The target was a Big-1 domain-containing protein from Candidatus Shapirobacteria.

Target sequence: MLCGLVIGLVVSSRSVIFQGKASSTNNNSVSVQNSYLFASPLAAKADGQEKIRLTIFLLDSRGLGISHQKVTINAPSSLQLINTQPTTDDTGKAIFDSSSTVATTYQISASTGNQVLPQKVKITFN

Starting minibinder sequence: QSKITKEEFNEKESKNAEKIQKYIEVIDSGNEDYSEFGLTDEDVEAVPDMFELKQRYLKQQLQ

Predicted complex (target, then binder):
Amino acid sequence: MLCGLVIGLVVSSRSVIFQGKASSTNNNSVSVQNSYLFASPLAAKADGQEKIRLTIFLLDSRGLGISHQKVTINAPSSLQLINTQPTTDDTGKAIFDSSSTVATTYQISASTGNQVLPQKVKITFN
Amino acid sequence: QSKITKEEFNEKESKNAEKIQKYIEVIDSGNEDYSEFGLTDEDVEAVPDMFELKQRYLKQQLQ
Repeated sequence: MLCGLVIGLVVSSRSVIFQGKASSTNNNSVSVQNSYLFASPLAAKADGQEKIRLTIFLLDSRGLGISHQKVTINAPSSLQLINTQPTTDDTGKAIFDSSSTVATTYQISASTGNQVLPQKVKITFN
Repeated sequence: QSKITKEEFNEKESKNAEKIQKYIEVIDSGNEDYSEFGLTDEDVEAVPDMFELKQRYLKQQLQ
């Protein structure tokens, strides 16, 4: 058995769709349940300069990235956001760069259209 | 055109998949401290890169 089949619970569980051309749904639709929100790193200085990158992948029910979808970050207004790539590219990726002068922990969520990704992430400035 | 071989993809996936799973569990649980799960900043920074690589590999297979 190839390690690749086991390793990718997050990544290769979607490769089951890969096994054939069978499709359970229209591949033009965002599946917010299959989509991801990441922050890297999870902490930065509260100096208004050091950035925490927020990366979103909007995926369909097959796990494939959907391009040209606008993403909005939901966060308190004291979080400074740069819309580095607020519309998804051909991998389904959108990018925001965050900073803050307030030493606190933010809970971040993302939306596309009227759908909110169920995953939230906590980022800390200190 | 930069093509990703199956061998290259499988190698990177096998090296990173357990760490990626742990990072997602950290985020889903609302934890802020992934170092308690044995993850470094480098591990966390690689997660989006691995997702992008997977997408490019998958779409390459569909073309």

Every structure and effect described here comes from computer predictions of the interface, not from measurement.

The first variant, I27K in the binder's helix 1, was expected to be a much stronger binder than the starting design. Isoleucine had rested against the target's F38, Q119 and V121. In a shifted pose, lysine lay along target Y36 and Q119 and hydrogen-bonded to the backbone of Q33. Its long carbon chain and terminal amine may suit a site offering both packing and a backbone partner. Binder Y23 also moved its hydrogen bond from the backbone of target A39 to that of L37, and binder E32 traded target T105 for Q107. This variant became the running best.

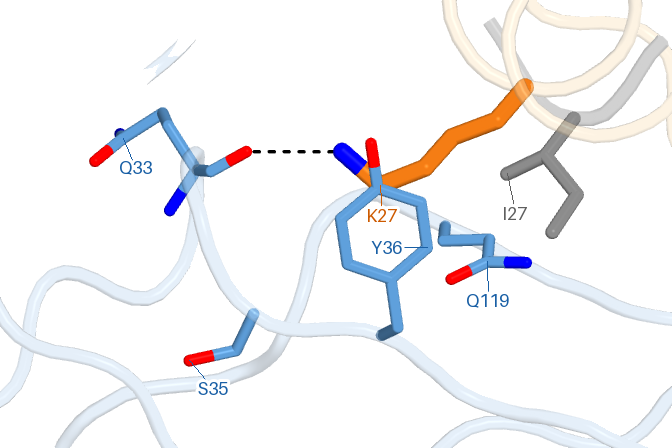
I27K near target Q33, S35, Y36 and Q119, with the old binder laid onto the new pose, the old side chain gray, the new one orange and target residues blue. Throughout, dashed lines are the polar contacts of just the one model drawn; the text counts only contacts that most of the models share.

A17S+E18F+E45D was predicted to be strongly deleterious relative to that running best. Binder positions 17 and 18, in helix 1, had no lasting target contact before or after. In helix 2, the shorter D45 hydrogen-bonded to target S40, which glutamate had only grazed. However, the pose moved, and binder Y23 and K27 lost their bonds to the backbone of target L37 and Q33, with K27 turning to L37 instead. No single swap could be blamed, and none was kept.

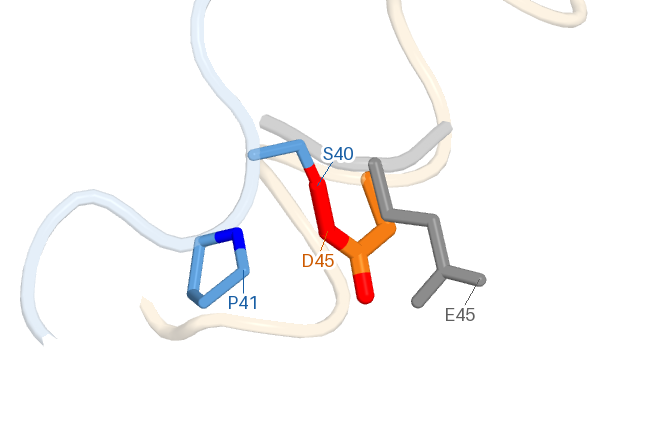
E45D beside target S40 and P41.

Near the end of helix 2, L62Q was predicted to be neutral. Leucine only brushed target L64 in the running best, and glutamine did the same, so the polarity of this peripheral side chain probably mattered little. Binder K59 picked up contact with target D90, but the running best stayed as it was.

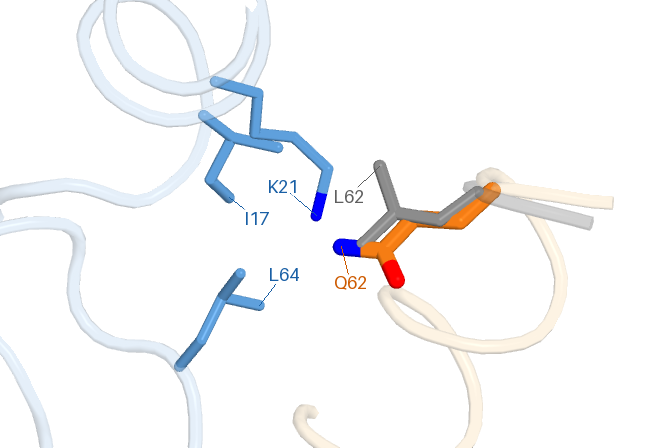
L62Q with target I17, K21 and L64, the old binder overlaid on the new pose.

E18Q gave what was expected to be a much weaker binder. Neither the acid nor its uncharged amide held a steady contact with the target, so local contacts did not explain the result. The binder did settle differently: its K27 left target Q33 and Y36 for V121, and its Y23 returned to target A39 and L42, partly restoring the starting arrangement. E18 was retained.

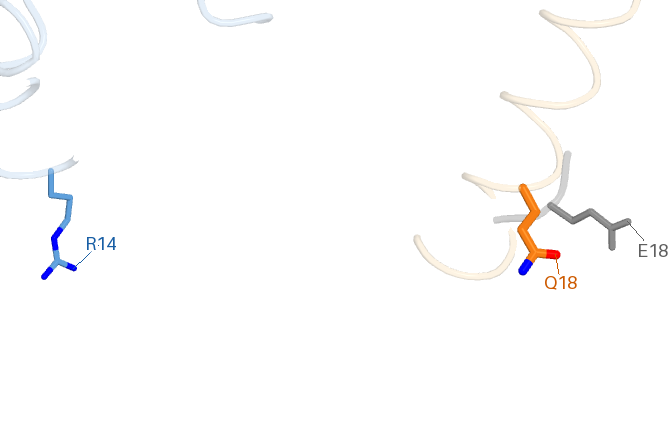
E18Q shown with target R14.

The next variant, I24V in helix 1, was predicted to be highly deleterious. Isoleucine had leaned on target Y36, whereas valine, one carbon smaller, made no consistent contact in the altered pose. Losing touch with the aromatic ring may have been the cost in this setting, and the variant was set aside.

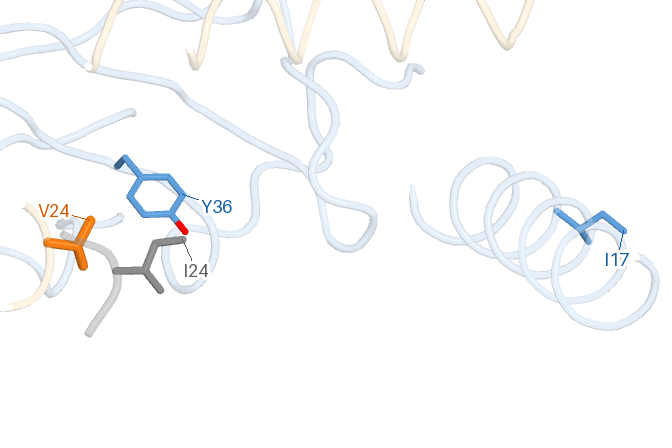
I24V near target I17 and Y36.

With R56S in helix 2, the design was expected to be a far weaker binder. The long arginine had lain against target T91, which serine scarcely reached. The pose changed, and binder K59 gained contact with target D90. Arginine's reach perhaps helped seat the helix against this target loop, and it stayed in the running best.

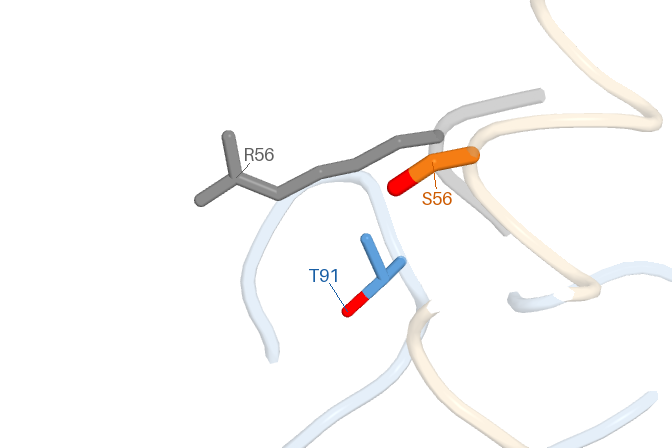
R56S next to target T91.

S14E+I20L+K59Y was predicted to be strongly deleterious. Binder positions 14 and 20 in helix 1 had no stable target partners with either residue. K59, in helix 2, had touched target G65 and hydrogen-bonded to the backbone of G65 and D90, while tyrosine merely skimmed D90. As the pose shifted, binder E32, E52 and Q55 lost packing too. A rigid ring plausibly substituted poorly for a flexible chain ending in an amine, though this discarded variant did not isolate that swap.

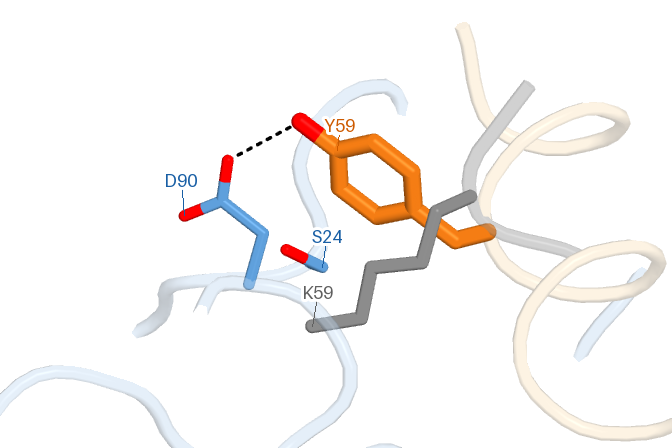
K59Y with target S24 and D90, the old binder superimposed on the new pose.

A much weaker binder was expected from K54V, also in helix 2. Lysine had lain against target F18 and hydrogen-bonded to its backbone. Valine kept neither interaction, the pose moved, and binder E32 lost its packing against target Q107. Valine's short reach or its poorer fit in helices could have contributed, and the lysine was kept.

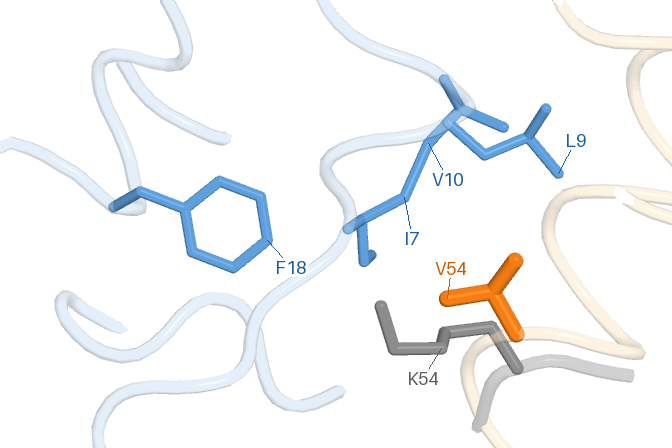
K54V with target I7, L9, V10 and F18.

F51M was predicted to be deleterious. From helix 2, phenylalanine met Y36, F38 and F57, an aromatic patch on the target's strands. Methionine reached the same residues in a shifted pose, so the partners alone did not account for the difference. A flat, rigid ring may fit among other rings better than a flexible chain does. F51 remained.

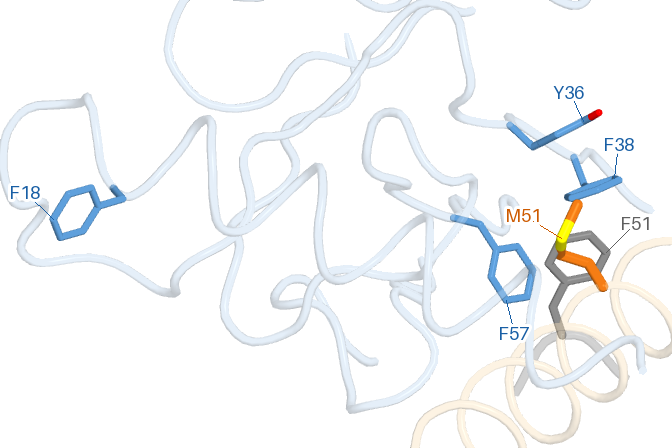
F51M among target F18, Y36, F38 and F57.

The variant K27F+E32K+Y34R was expected to be a far weaker binder than the running best. Binder F27 touched target L37, Q119 and V121 but could not reproduce lysine's hydrogen bond to Q33. In the binder's loop, E32 had bonded to target Q107 and, backbone to backbone, to K122, whereas K32 simply rested against K122. Binder R34 kept tyrosine's contact with target L42 but lost V121 and the bond to Q119. The combined loss of polar anchors probably mattered, and all three swaps were dropped.

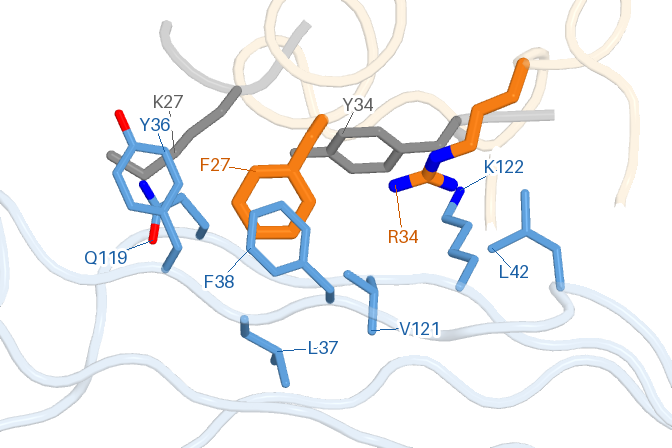
K27F and Y34R with target Y36, L37, F38, L42, Q119, V121 and K122.

In the same loop, E32P was predicted to be highly deleterious. Proline preserved the backbone bond to target K122 and the packing against Q107, K120 and K122, even adding V121, but its ring could not hydrogen-bond to Q107. The pose changed, and binder Y34 gained a bond to the backbone of target L37. Either the missing Q107 bond or a stiffened loop might explain the result. E32 stayed.

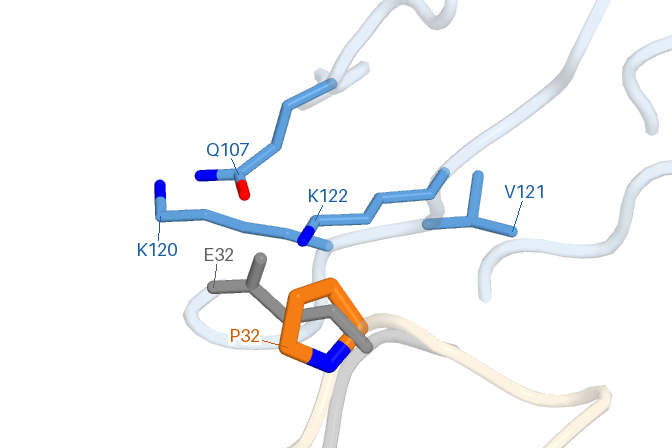
E32P beside target Q107, K120, V121 and K122.

Q55E, in helix 2, was expected to make a much weaker binder. Glutamine had hydrogen-bonded to the backbone of target G63 and G65 while nestling against L64 and T91. The variant could not be placed reliably on the target, so its contacts were unknown. Glutamate lacks the amide's hydrogen-bond donor, which this particular running best may have depended on. The swap was not adopted.

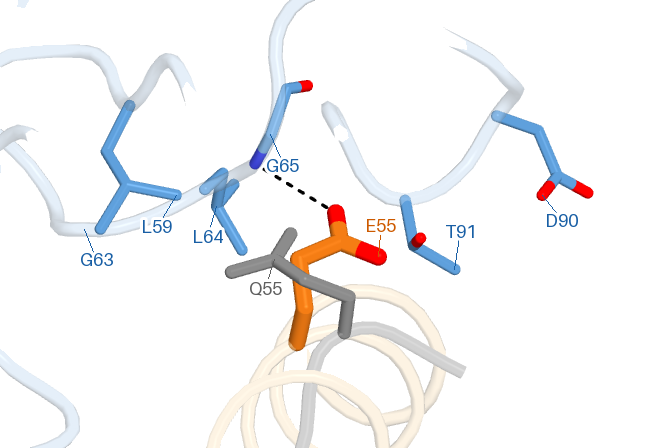
Q55E with target L59, G63, L64, G65, D90 and T91.

For Q21E+I24V+Y34L, the predicted effect was strongly deleterious. Binder position 21 in helix 1 made no regular contact either way, and V24 this time still reached target Y36. In the shifted pose, binder L34 held on to target L42 but gave up V121 and the hydrogen bond to Q119. Losing tyrosine's ring and hydroxyl was a plausible cause, though inseparable from the other swaps. The running best was unchanged.

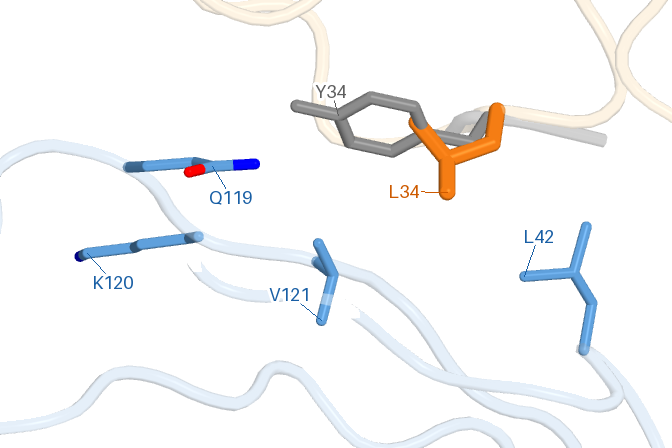
Y34L near target L42, Q119, K120 and V121.

The variant S14A+I24V+P48I was expected to be a stronger binder. Binder position 14 still lacked a steady target partner, and V24 maintained contact with target Y36. In helix 2, P48 had touched target F38 and T55, and isoleucine extended this to F57. The pose adjusted: binder Y34 exchanged target Q119 and V121 for a bond to the A39 backbone, and the backbone of binder D41 bonded to target S40 as binder V44 left it.

Fuller hydrophobic coverage of the aromatic patch was a reasonable explanation, but P48I was never tried alone. Notably, I24V had been predicted to be strongly deleterious by itself, yet was accommodated here. All three swaps joined I27K in the new running best.

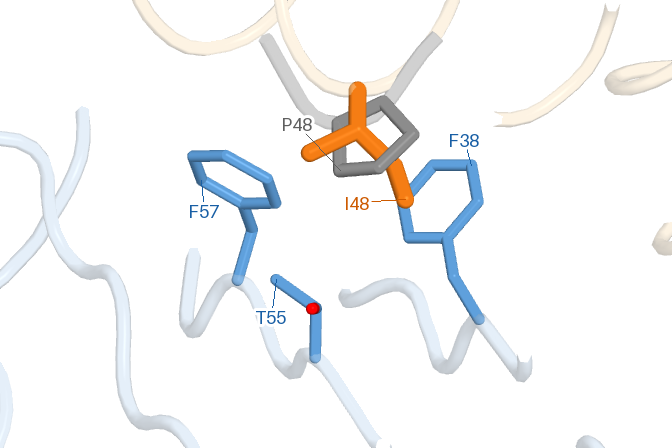
P48I against target F38, T55 and F57.

On this background, Y34K was predicted to be deleterious. Lysine touched target L42 and V121 but lacked tyrosine's hydrogen bond to the A39 backbone, and binder K59 lost its packing against target D90. Tyrosine may be better at presenting a broad surface and a well-positioned polar group together, and it was retained.

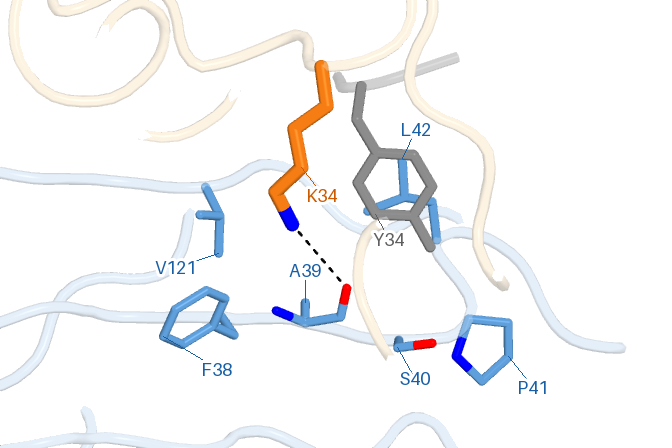
Y34K with target F38, A39, S40, P41, L42 and V121.

K27D+D41V+F51W was expected to yield a far weaker binder. The short, acidic D27 lost target Q33 and Y36 and hardly reached Q119. In helix 2, binder V41 still met target P41 but lacked the hydrogen bonds that D41 had made with S40 and the L42 backbone. Binder W51 contacted the same aromatic patch as phenylalanine, in a changed pose. The lost bonds, tryptophan's bulk or both could have been responsible, and nothing was carried forward.

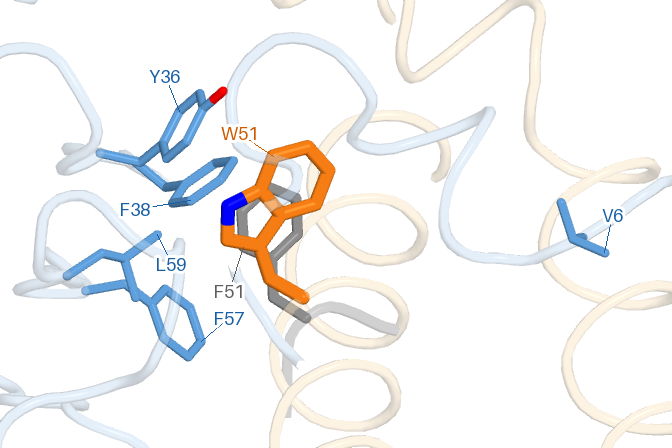
F51W among target V6, Y36, F38, F57 and L59.

Q55E was then tried on the newer running best, where it was predicted to be neutral. Glutamate stayed against target L64 and T91 and bonded to the G65 backbone. It lost the bond to the backbone of target G63, but binder K54 supplied one as the pose shifted. That compensation, or firmer seating elsewhere, may explain why the same swap fared so differently on two backgrounds. The running best kept Q55.

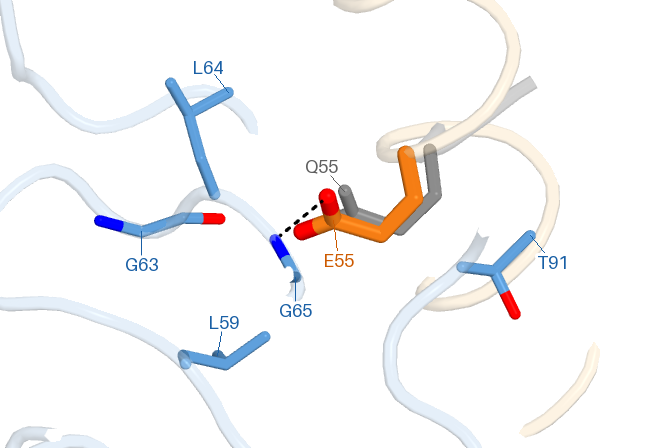
Q55E beside target L59, G63, L64, G65 and T91.

The combination Y23F+K54R+K59H was predicted to be highly deleterious. Binder F23 remained against target Y36 and F38 but, lacking a hydroxyl, lost the bonds to Q119 and the L37 backbone. Binder position 54 had no persistent contact on this background with either residue. Binder H59 kept the bond to the backbone of target D90 but lost lysine's salt bridge and packing there, while binder E52 slipped off target T91. The polar losses were likely contributors, though their shares were unknown, and the variant was dropped.

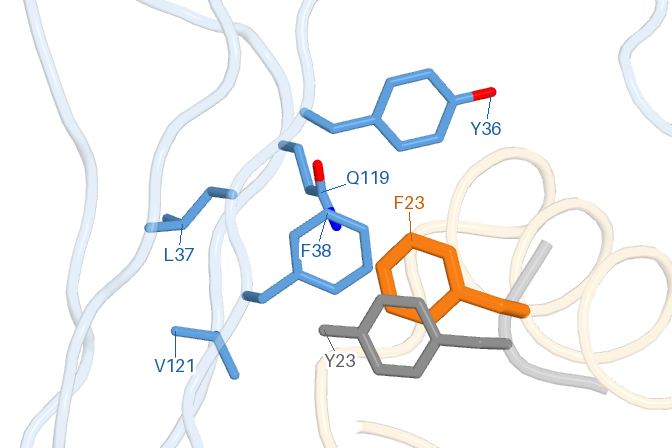
Y23F with target Y36, L37, F38, Q119 and V121.

With L58M in helix 2, the design was expected to be neither a stronger nor a weaker binder. Both side chains lay against target L64, suggesting that either medium-sized hydrophobic residue could serve. The pose moved, and binder K59 traded packing against target D90 for a bond to the G65 backbone. L58 was left in place.

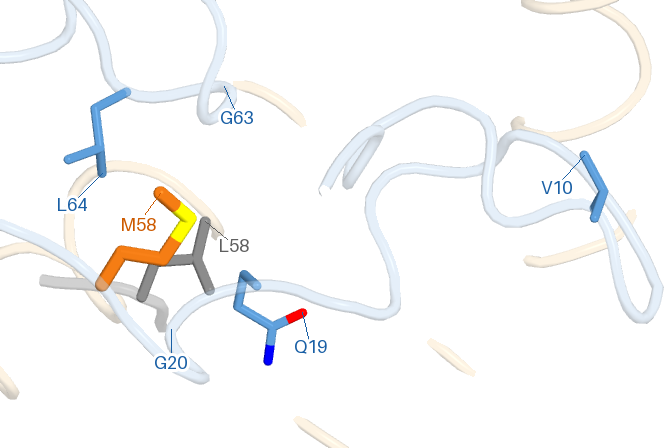
L58M near target V10, Q19, G20, G63 and L64.

The best design overall was S14A+I24V+I27K+P48I. Its interface was modelled with confidence, and it was expected to be a much stronger binder than the starting design.

Final sequence: QSKITKEEFNEKEAKNAEKIQKYVEVKDSGNEDYSEFGLTDEDVEAVIDMFELKQRYLKQQLQ

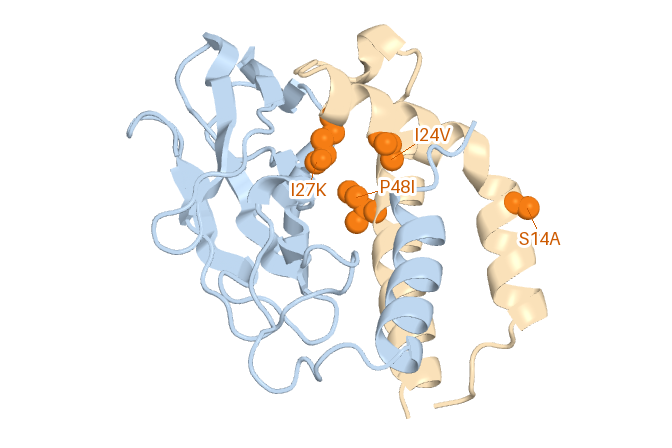
The final complex, with the target pale blue, the binder pale orange and the side chains that differ from the start as orange spheres.

The predictions favored a binder that covered the target's aromatic patch of Y36, F38 and F57 with hydrophobic side chains. Binder F51 spanned that patch, supported by Y23, V24, V44, V47 and I48. Phenylalanine was preferred over methionine at binder position 51, while isoleucine at 48 and valine at 24 were favored only as part of a combination.

Around this core, the favored designs offered polar groups, often to the target's backbone. On one side, these were a lysine at binder position 27 reaching target Q33, tyrosines at 23 and 34 bonding to target L37 and A39, and a glutamate at 32 meeting target Q107. Along helix 2, binder D41 engaged target S40 to L42, binder Q55 met target G63 and G65, and binder E52 and K59 formed salt bridges with target K93 and D90, respectively. Single swaps supported the choices at 27, 32 and 34, whereas 23, 41 and 59 were changed only in combinations and 52 was never varied.

The predictions tolerated methionine at binder position 58 and glutamine at 62, but glutamate at 55 on only one background. They argued against proline at 32, short replacements for K54 and R56, and stripping the hydrogen-bonding groups from the residues in helix 1 and the loop that flanked the core. They also disfavored replacing binder E18, even though it made no steady contact with the target.